# Substitutions in a nanobody designed against a DUF6966 domain-containing protein

Target, a DUF6966 domain-containing protein: MKQTDIYTEALICLRSILLADHPEFQNWIDWLERDIEDWNQRREVAHHLQAYGGMSSFNDLPSMRGNHNYIFGFLKSVCYAFGHLYGKREGISPEALMEECLHDVEQAAYHPHKALNRAIAQHLVQGDLQENLDRL

Starting nanobody, numbered sequentially rather than by an antibody scheme: QVQLVQSGGGLVQAGGSLRLSCAASVRIEDILLMGWYRQAPGKQRELVADIDSDGGTYYADSGKGRFTISRDNAKNTVYLQMNRLKPEDTAVYYCHAIYADGLIQTAWGQGTQVTVSS

In silico complex, binder last:
């Protein structure tokens, strides 16, 4: 039975890829674990947003291995968008907001792999994207 | 279950051109992404270029401006045109595809050697 929301699943996938491909970045792995905790316990996103600023930020990580890089880059953008929009939209649930972010990032010009990103988004929503990571 | 068969490659002098081909066992319209990685001796496999089913392309900096990826749906084939080749382009080139068969999966071609002599 799936009990993990879409945003939590995205953060877990980011952590899983980072742990697999760059375990030397334990600081960012721990950072993502706190992000998951903050969201699950308090519905807070501010800690995650702090990852994206300055030198040696989350955006300065080296490339992930092979096909993990496609997933990592897409989900990073989605989580960034969700973090900036959460709490600013009236009448929208976190799940519906995540679905909007997934769609918006899929359509963004800086993400050229629209069909792949759509498939990633579908598996994230279905709750089985983590199972795909080992196959990629 | 997608199978990828590569052709092309070989030995060429610096400044020359080669075209690599990758034929898929299914319609490439149904494959999410196809592209090329390369691996030089002692180095990790690195992305060169890819193209998705909607025609979106990406080029790594190492080949940008010199390499062109394209597809021919009628032949179920993706091509990598490599121009102005340099000795540092010497590597084994691998076609790859990302597709959905329940889960998202990857197929790899057998590899083809490209050797650029100075």
């Amino acid at each position: 039975m799936k009990q993990t929301d879409i945003y939590t699943e995205a953060l877990i996938c980011l952590r899983s890829i980072l742990l697999a491909d760059h375990p030397e970045f334990q600081n960012w792995i721990d950072w993502l674990e706190r992000d998951i905790e903050d969201w699950n316990q308090r519905r807070e996103v501010a800690h995650h947003l702090q990852a994206y600023g300055g030198m040696s930020s989350f955006n300065d990580l080296p490339s992930m291995r092979g096909n993990h890089n496609y997933i990592f880059g897409f989900l990073k953008s989605v989580c960034y968008a969700f973090g900036h929009l959460y709490g600013k939209r009236e009448g929208i649930s976190p799940e519906a907001l995540m679905e909007e972010c997934l769609h918006d990032v899929e359509q963004a010009a800086y993400h050229p792999h629209k069909a792949l990103n759509r498939a990633i988004a579908q598996h994230l929503v279905q709750g089985d994207l983590q199972e795909n990571l080992d196959r990629l | 279950q997608v199978q990828l068969v590569q052709s092309g490659g070989g030995l060429v002098q610096a400044g020359g051109s080669l075209r690599l081909s990758c034929a898929a066992s299914v319609r490439i319209e149904d494959i999410l992404l196809m592209g090329w990685y390369r691996q030089a001796p002692g180095k990790q496999r690195e992305l060169v270029a890819d193209i998705d089913s909607d025609g979106g392309t990406y080029y790594a900096d190492s080949g940008k401006g010199r390499f062109t990826i394209s597809r021919d749906n009628a032949k179920n084939t993706v091509y990598l045109q490599m121009n102005r080749l340099k000795p540092e382009d010497t590597a084994v080139y691998y076609c790859h595809a990302i597709y959905a068969d329940g889960l998202i999966q990857t197929a790899w071609g057998q590899g083809t050697q490209v050797t650029v002599s100075s």

All structures and effects on binding were predicted by computation, not measured by experiment.

## Step 1. L33→A and D52→T

In the binder, L33 of CDR1 lay against target Y70 and H113, while D52 of CDR2 touched H113 and hydrogen-bonded to the K114 backbone. All told, the variant carrying L33→A and D52→T was predicted to bind more weakly. It had no reliable pose. Either the smaller hydrophobic side chain or the missing carboxylate could have been responsible.

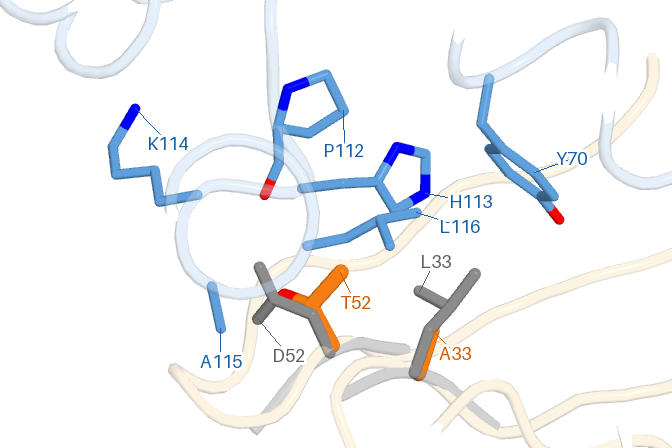
L33→A and D52→T near target Y70, H113 and K114, with old side chains gray, new ones orange and target residues blue. Each close-up shows one of several predicted models, with close polar atoms joined by dashes; only those that persist from model to model count as bonds in the text.

## Step 2. I104→Q

Binder I104, in CDR3, nestled among target A119, I120, H123, N132 and L136, and its backbone hydrogen-bonded to N132. Introduced into the parent sequence, I104→Q produced a predicted loss in binding. The complex could not be modelled with confidence. A polar amide was probably a poor match for this largely hydrophobic pocket.

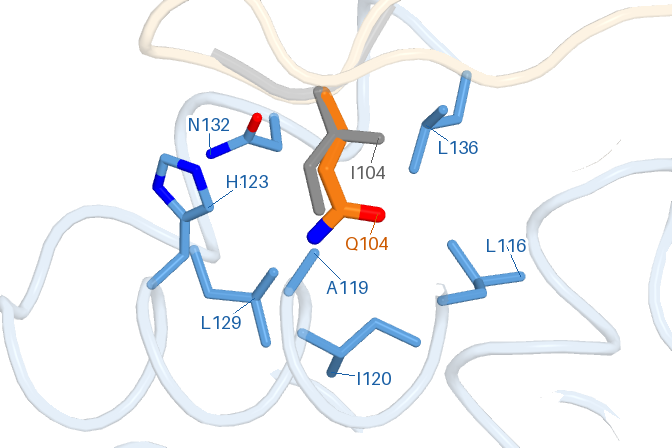
I104→Q among target A119, I120, H123 and L136.

## Step 3. D52→L and Q105→S

Binder D52 met target H113 and the K114 backbone, whereas Q105 of CDR3 only grazed target L136. Together, D52→L and Q105→S tended to worsen predicted binding, and the placement became uncertain. Leucine cannot make aspartate's side-chain hydrogen bond, a plausible cause, although the effects of the two substitutions were not separated.

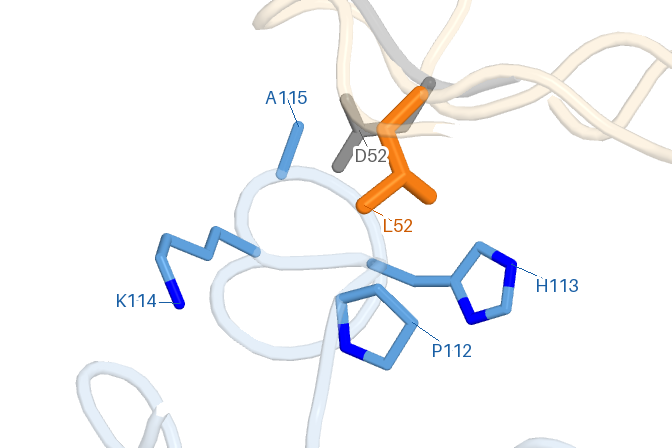
D52→L beside target H113, K114 and A115.

## Step 4. I104→G

I104→G removed the binder side chain that reached target A119, I120, H123 and L136. Against the parent sequence, predicted binding was weaker. No dependable pose emerged. Glycine would leave the pocket empty and make CDR3 more flexible, and both effects probably worked against it.

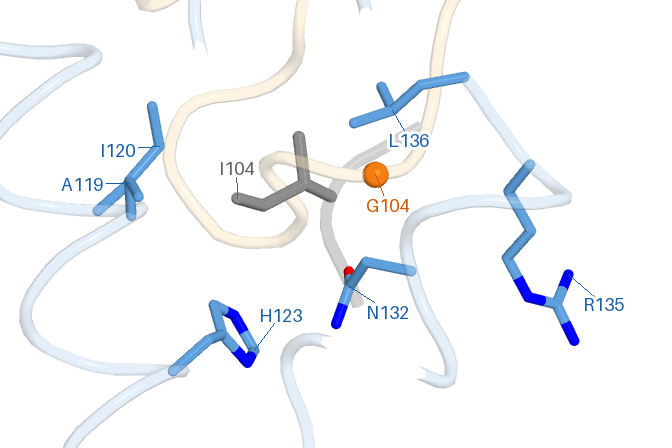
I104→G facing target A119, I120, H123 and L136.

## Step 5. L33→T and I104→V

Binder L33 covered target Y70 and H113, and binder I104 occupied the pocket beside A119 and I120. With L33→T and I104→V applied, predicted binding was reduced, and the docking was unresolved. Both replacements were smaller, suggesting lost hydrophobic contact, but neither could be singled out.

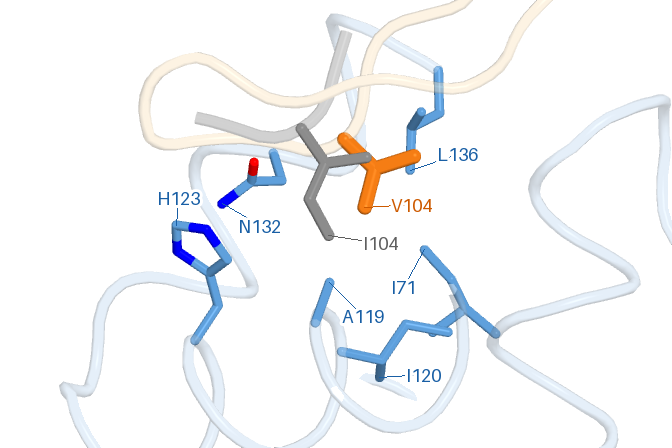
I104→V near target A119, I120 and L136.

## Step 6. I104→P

I104→P altered both the binder side chain in the pocket and the backbone that bonded to target N132. All told, this variant was expected to bind more weakly, and its pose was doubtful. Proline has a shorter reach, constrains the backbone and lacks an amide hydrogen, any of which could have disturbed the fit.

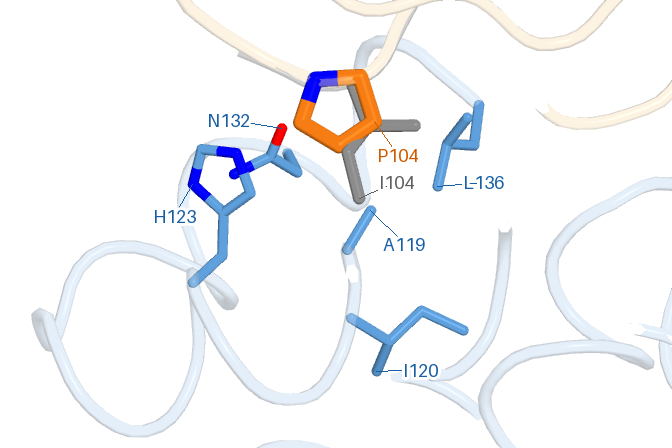
I104→P near target H123, N132 and L136.

## Step 7. I104→L

I104→L kept the size of the binder residue lying among target A119, I120, H123, N132 and L136, but moved its branch point outward. Introduced into the parent sequence, it produced a predicted gain in binding and was carried forward.

Leucine retained H123, N132, L136 and the backbone hydrogen bond, while losing contact with A119 and I120. Elsewhere, binder D52 gained a hydrogen bond to the target A115 backbone. Leucine's shape may have let the whole nanobody settle more favorably.

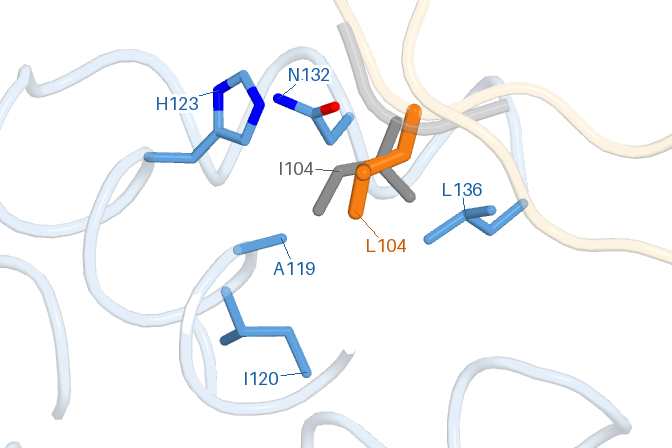
I104→L among target A119, I120, H123, N132 and L136.

## Step 8. L104→Y

Binder L104 now rested on target H123, N132 and L136. Replacing it through L104→Y tended to worsen predicted binding greatly, leaving no trustworthy pose. The rigid aromatic ring was probably too bulky for a site that accommodated leucine and isoleucine.

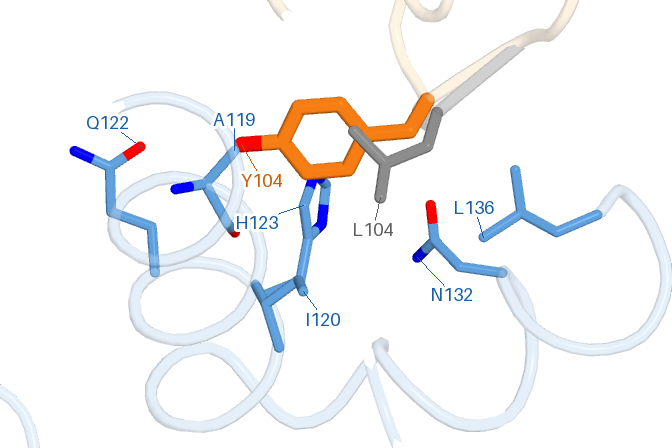
L104→Y near target H123, N132 and L136.

## Step 9. T106→I

Binder T106, in CDR3, hydrogen-bonded to target N67. For T106→I versus the parent sequence, predicted binding was about equivalent, and threonine was retained.

Isoleucine only brushed N67 and R135. Binder H96 also lost its hydrogen bond to N67, and binder L32 and I98 lost contact with target L116 and Y70, respectively. A new hydrogen bond from the binder G56 backbone to target H113 may have helped offset these losses.

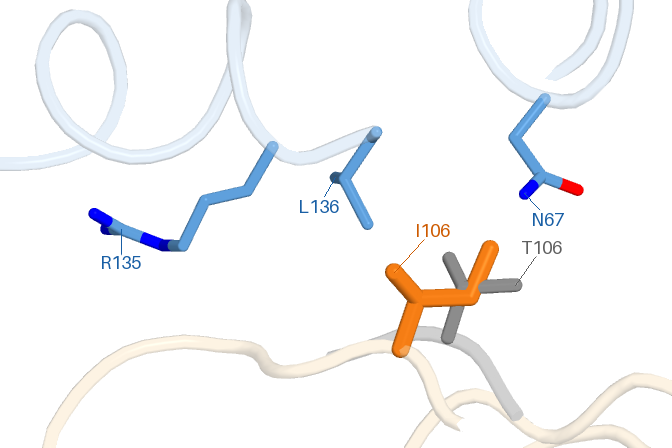
T106→I beside target N67, R135 and L136.

## Step 10. D52→N

Binder D52 touched target H113 and hydrogen-bonded to the backbone of K114 and A115. With D52→N applied, predicted binding was sharply reduced, and no convincing pose was found.

Asparagine preserves the shape but removes the charge and replaces an acceptor oxygen with a donor group. The target backbone here, at the start of a helix, probably presented amide hydrogens best served by a carboxylate. That reading also fitted the earlier variants containing threonine or leucine.

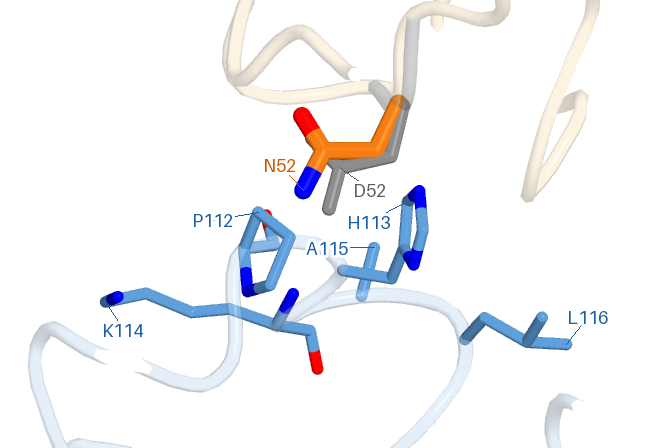
D52→N beside target H113, K114 and A115.

## Step 11. S53→G and L104→I

Binder S53, in CDR2, made only glancing contact with target A115, while L104 lay against H123, N132 and L136. All told, the variant with S53→G and L104→I was predicted to bind more weakly, with an uncertain pose. Restoring isoleucine undid the substitution of step 7 and probably contributed. Glycine's own effect remained unknown.

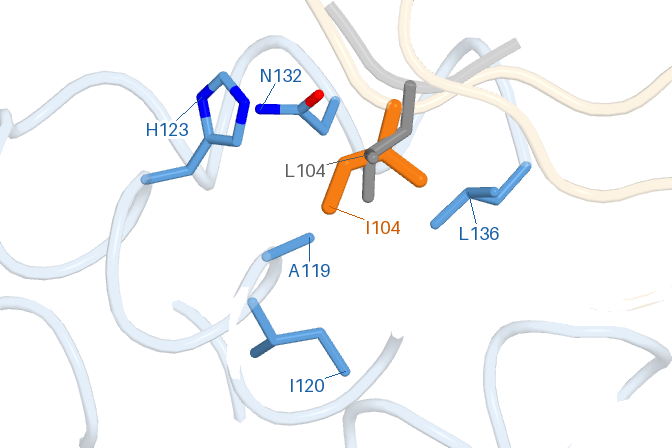
L104→I near target I120, H123, N132 and L136.

## Step 12. D50→Y

Binder D50, in CDR2, hydrogen-bonded to target Y70 and H113 and also pressed against H113. Introduced into the parent sequence, D50→Y produced a large predicted loss in binding. The variant could not be placed reliably. A large ring probably crowded the two target side chains while failing to reproduce the compact carboxylate's hydrogen bonds.

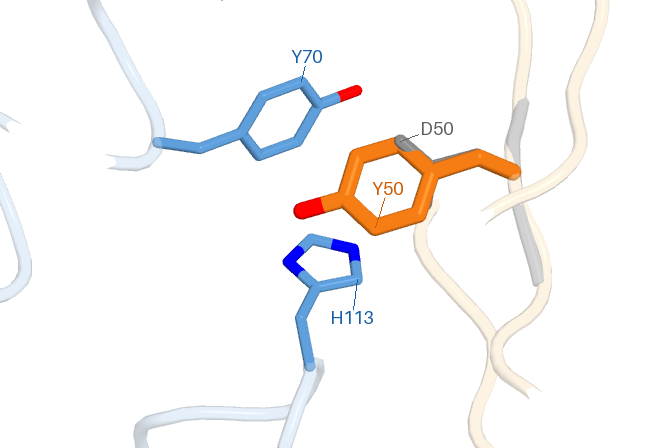
D50→Y facing target Y70 and H113.

## Step 13. L103→V

Binder L103, in CDR3, lay along target E131, N132 and R135. Shortening it through L103→V tended to improve predicted binding, and the variant became the parent sequence.

Valine kept N132 and R135 but no longer reached E131. Binder L104 gained contact with target I120, while the G102 backbone lost its hydrogen bond to target H123. A smaller side chain on this polar surface may have allowed its neighbor to sit deeper in the pocket.

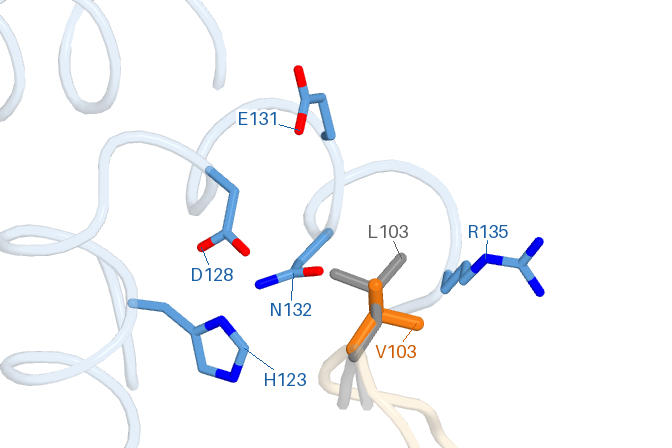
L103→V alongside target E131, N132 and R135.

## Step 14. T106→V

In this parent sequence, binder T106 hydrogen-bonded to target N67 and shared a backbone-to-backbone hydrogen bond with R135. For T106→V versus the parent sequence, predicted binding was much weaker.

Valine, which exchanges the hydroxyl for a methyl group, made neither bond and merely skimmed both residues. Yet isoleucine had also lacked a hydroxyl and was tolerated in step 9. The cost may therefore have depended on the CDR3 arrangement accompanying V103, or on compensation that valine did not provide.

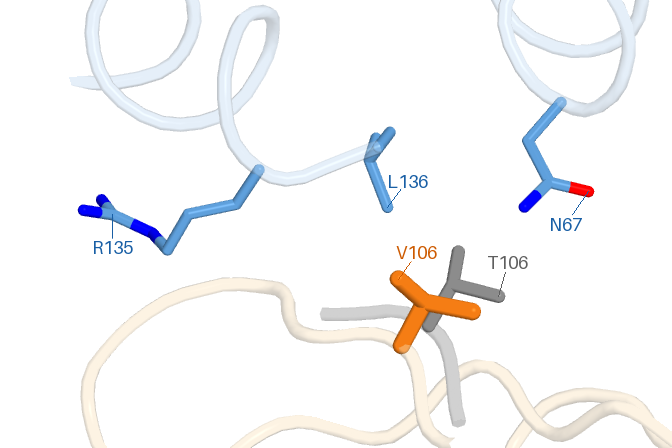
T106→V beside target N67, R135 and L136.

## Step 15. L104→T

Binder L104 contacted target I120, H123, N132 and L136, with its backbone bonded to N132. With L104→T applied, predicted binding was greatly reduced, and the pose was indeterminate. Threonine probably underfilled the pocket and brought a hydroxyl into nonpolar surroundings.

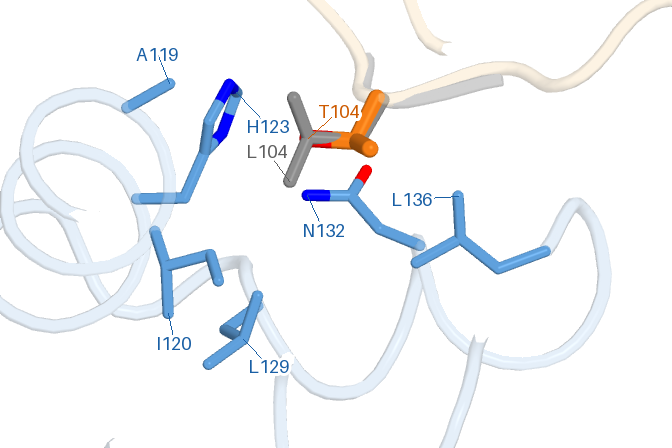
L104→T among target I120, H123, N132 and L136.

## Step 16. L104→D and T106→I

Binder L104 filled the pocket at target I120 and L136, while T106 bonded to N67 and R135. All told, the variant with L104→D and T106→I was predicted to bind far more weakly, with no credible pose. Burying a charge at position 104 was a likely cause, but losing the threonine could also have mattered.

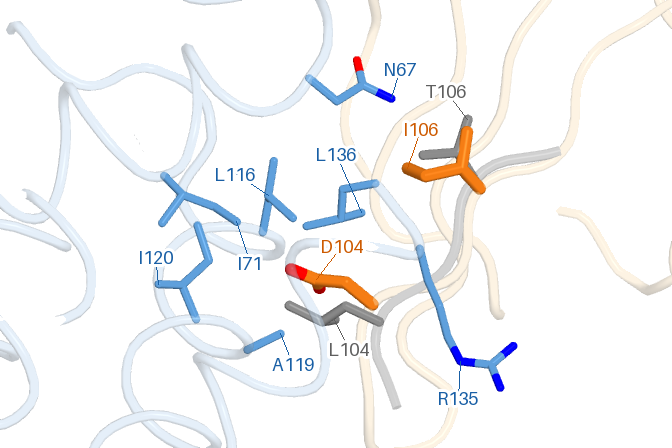
L104→D and T106→I near target N67, I120, R135 and L136.

## Step 17. L32→I and G56→D

Binder L32, in CDR1, leaned on target L116 and A119, whereas G56 of CDR2 scarcely reached target P112. Introduced together into the parent sequence, L32→I and G56→D produced a predicted gain in binding, and both were kept.

I32 preserved the leucine's contacts. D56 hydrogen-bonded through its backbone to target H113 and through its side chain to the K114 backbone. Binder Y58, V103 and L104 gained contact with target P112, D128 and A119, respectively. Binder I98 parted from target Y70, V103 parted from R135, and L104 lost its backbone bond to N132. A second carboxylate at the K114 backbone offered a plausible explanation, although neither substitution was tested alone.

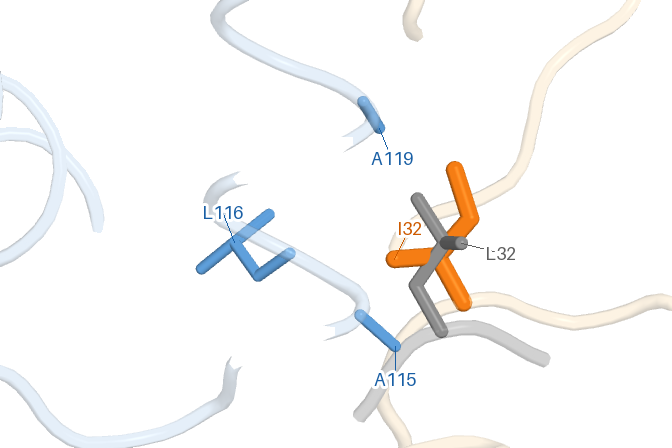
L32→I beside target A115, L116 and A119.

## The resulting design

The best design combined L32→I, G56→D, L103→V and I104→L. It was predicted to bind far more strongly than the starting nanobody, and its interface was modelled with confidence.

Final sequence: QVQLVQSGGGLVQAGGSLRLSCAASVRIEDIILMGWYRQAPGKQRELVADIDSDGDTYYADSGKGRFTISRDNAKNTVYLQMNRLKPEDTAVYYCHAIYADGVLQTAWGQGTQVTVSS

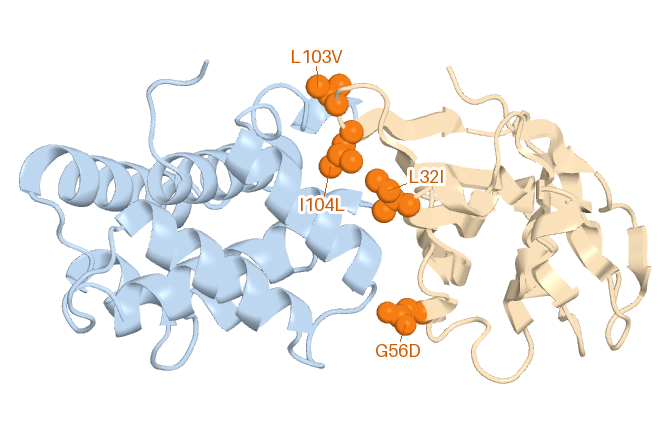
The final complex, with the target pale blue, the binder pale orange and side chains that differ from the start shown as orange spheres.

## What the predictions favored

At the target pocket around A119, H123 and L136, the predictions favored a medium-sized aliphatic side chain at binder position 104, with leucine ahead of isoleucine. Glutamine, threonine, glycine, proline and tyrosine each lowered predicted binding, as did paired substitutions that included valine or aspartate. Next door, valine was preferred to leucine at position 103.

Around target Y70 and H113 to A115, the predictions favored compact carboxylates. Binder D50 bonded to Y70 and H113, and D52 to the K114 and A115 backbone. Tyrosine at 50 and even the conservative asparagine at 52 were choices to avoid. Binder D56 joined this network and D54 formed a salt bridge with target R118, though their individual contributions were not established.

Hydrophobic support came from binder I32 on target L116 and A119, L33 on Y70 and H113, and I98 on N67 and L116. Both variants that shrank L33 were predicted to be weaker, but each carried a second substitution. Threonine remained the safest choice at binder position 106, where it finally bonded to the target R135 backbone, while binder H96 bonded to N67. Overall, the predictions favored a closely fitted leucine in CDR3 and an aspartate-rich CDR2, with little tolerance for added bulk or altered polarity at the key positions tested.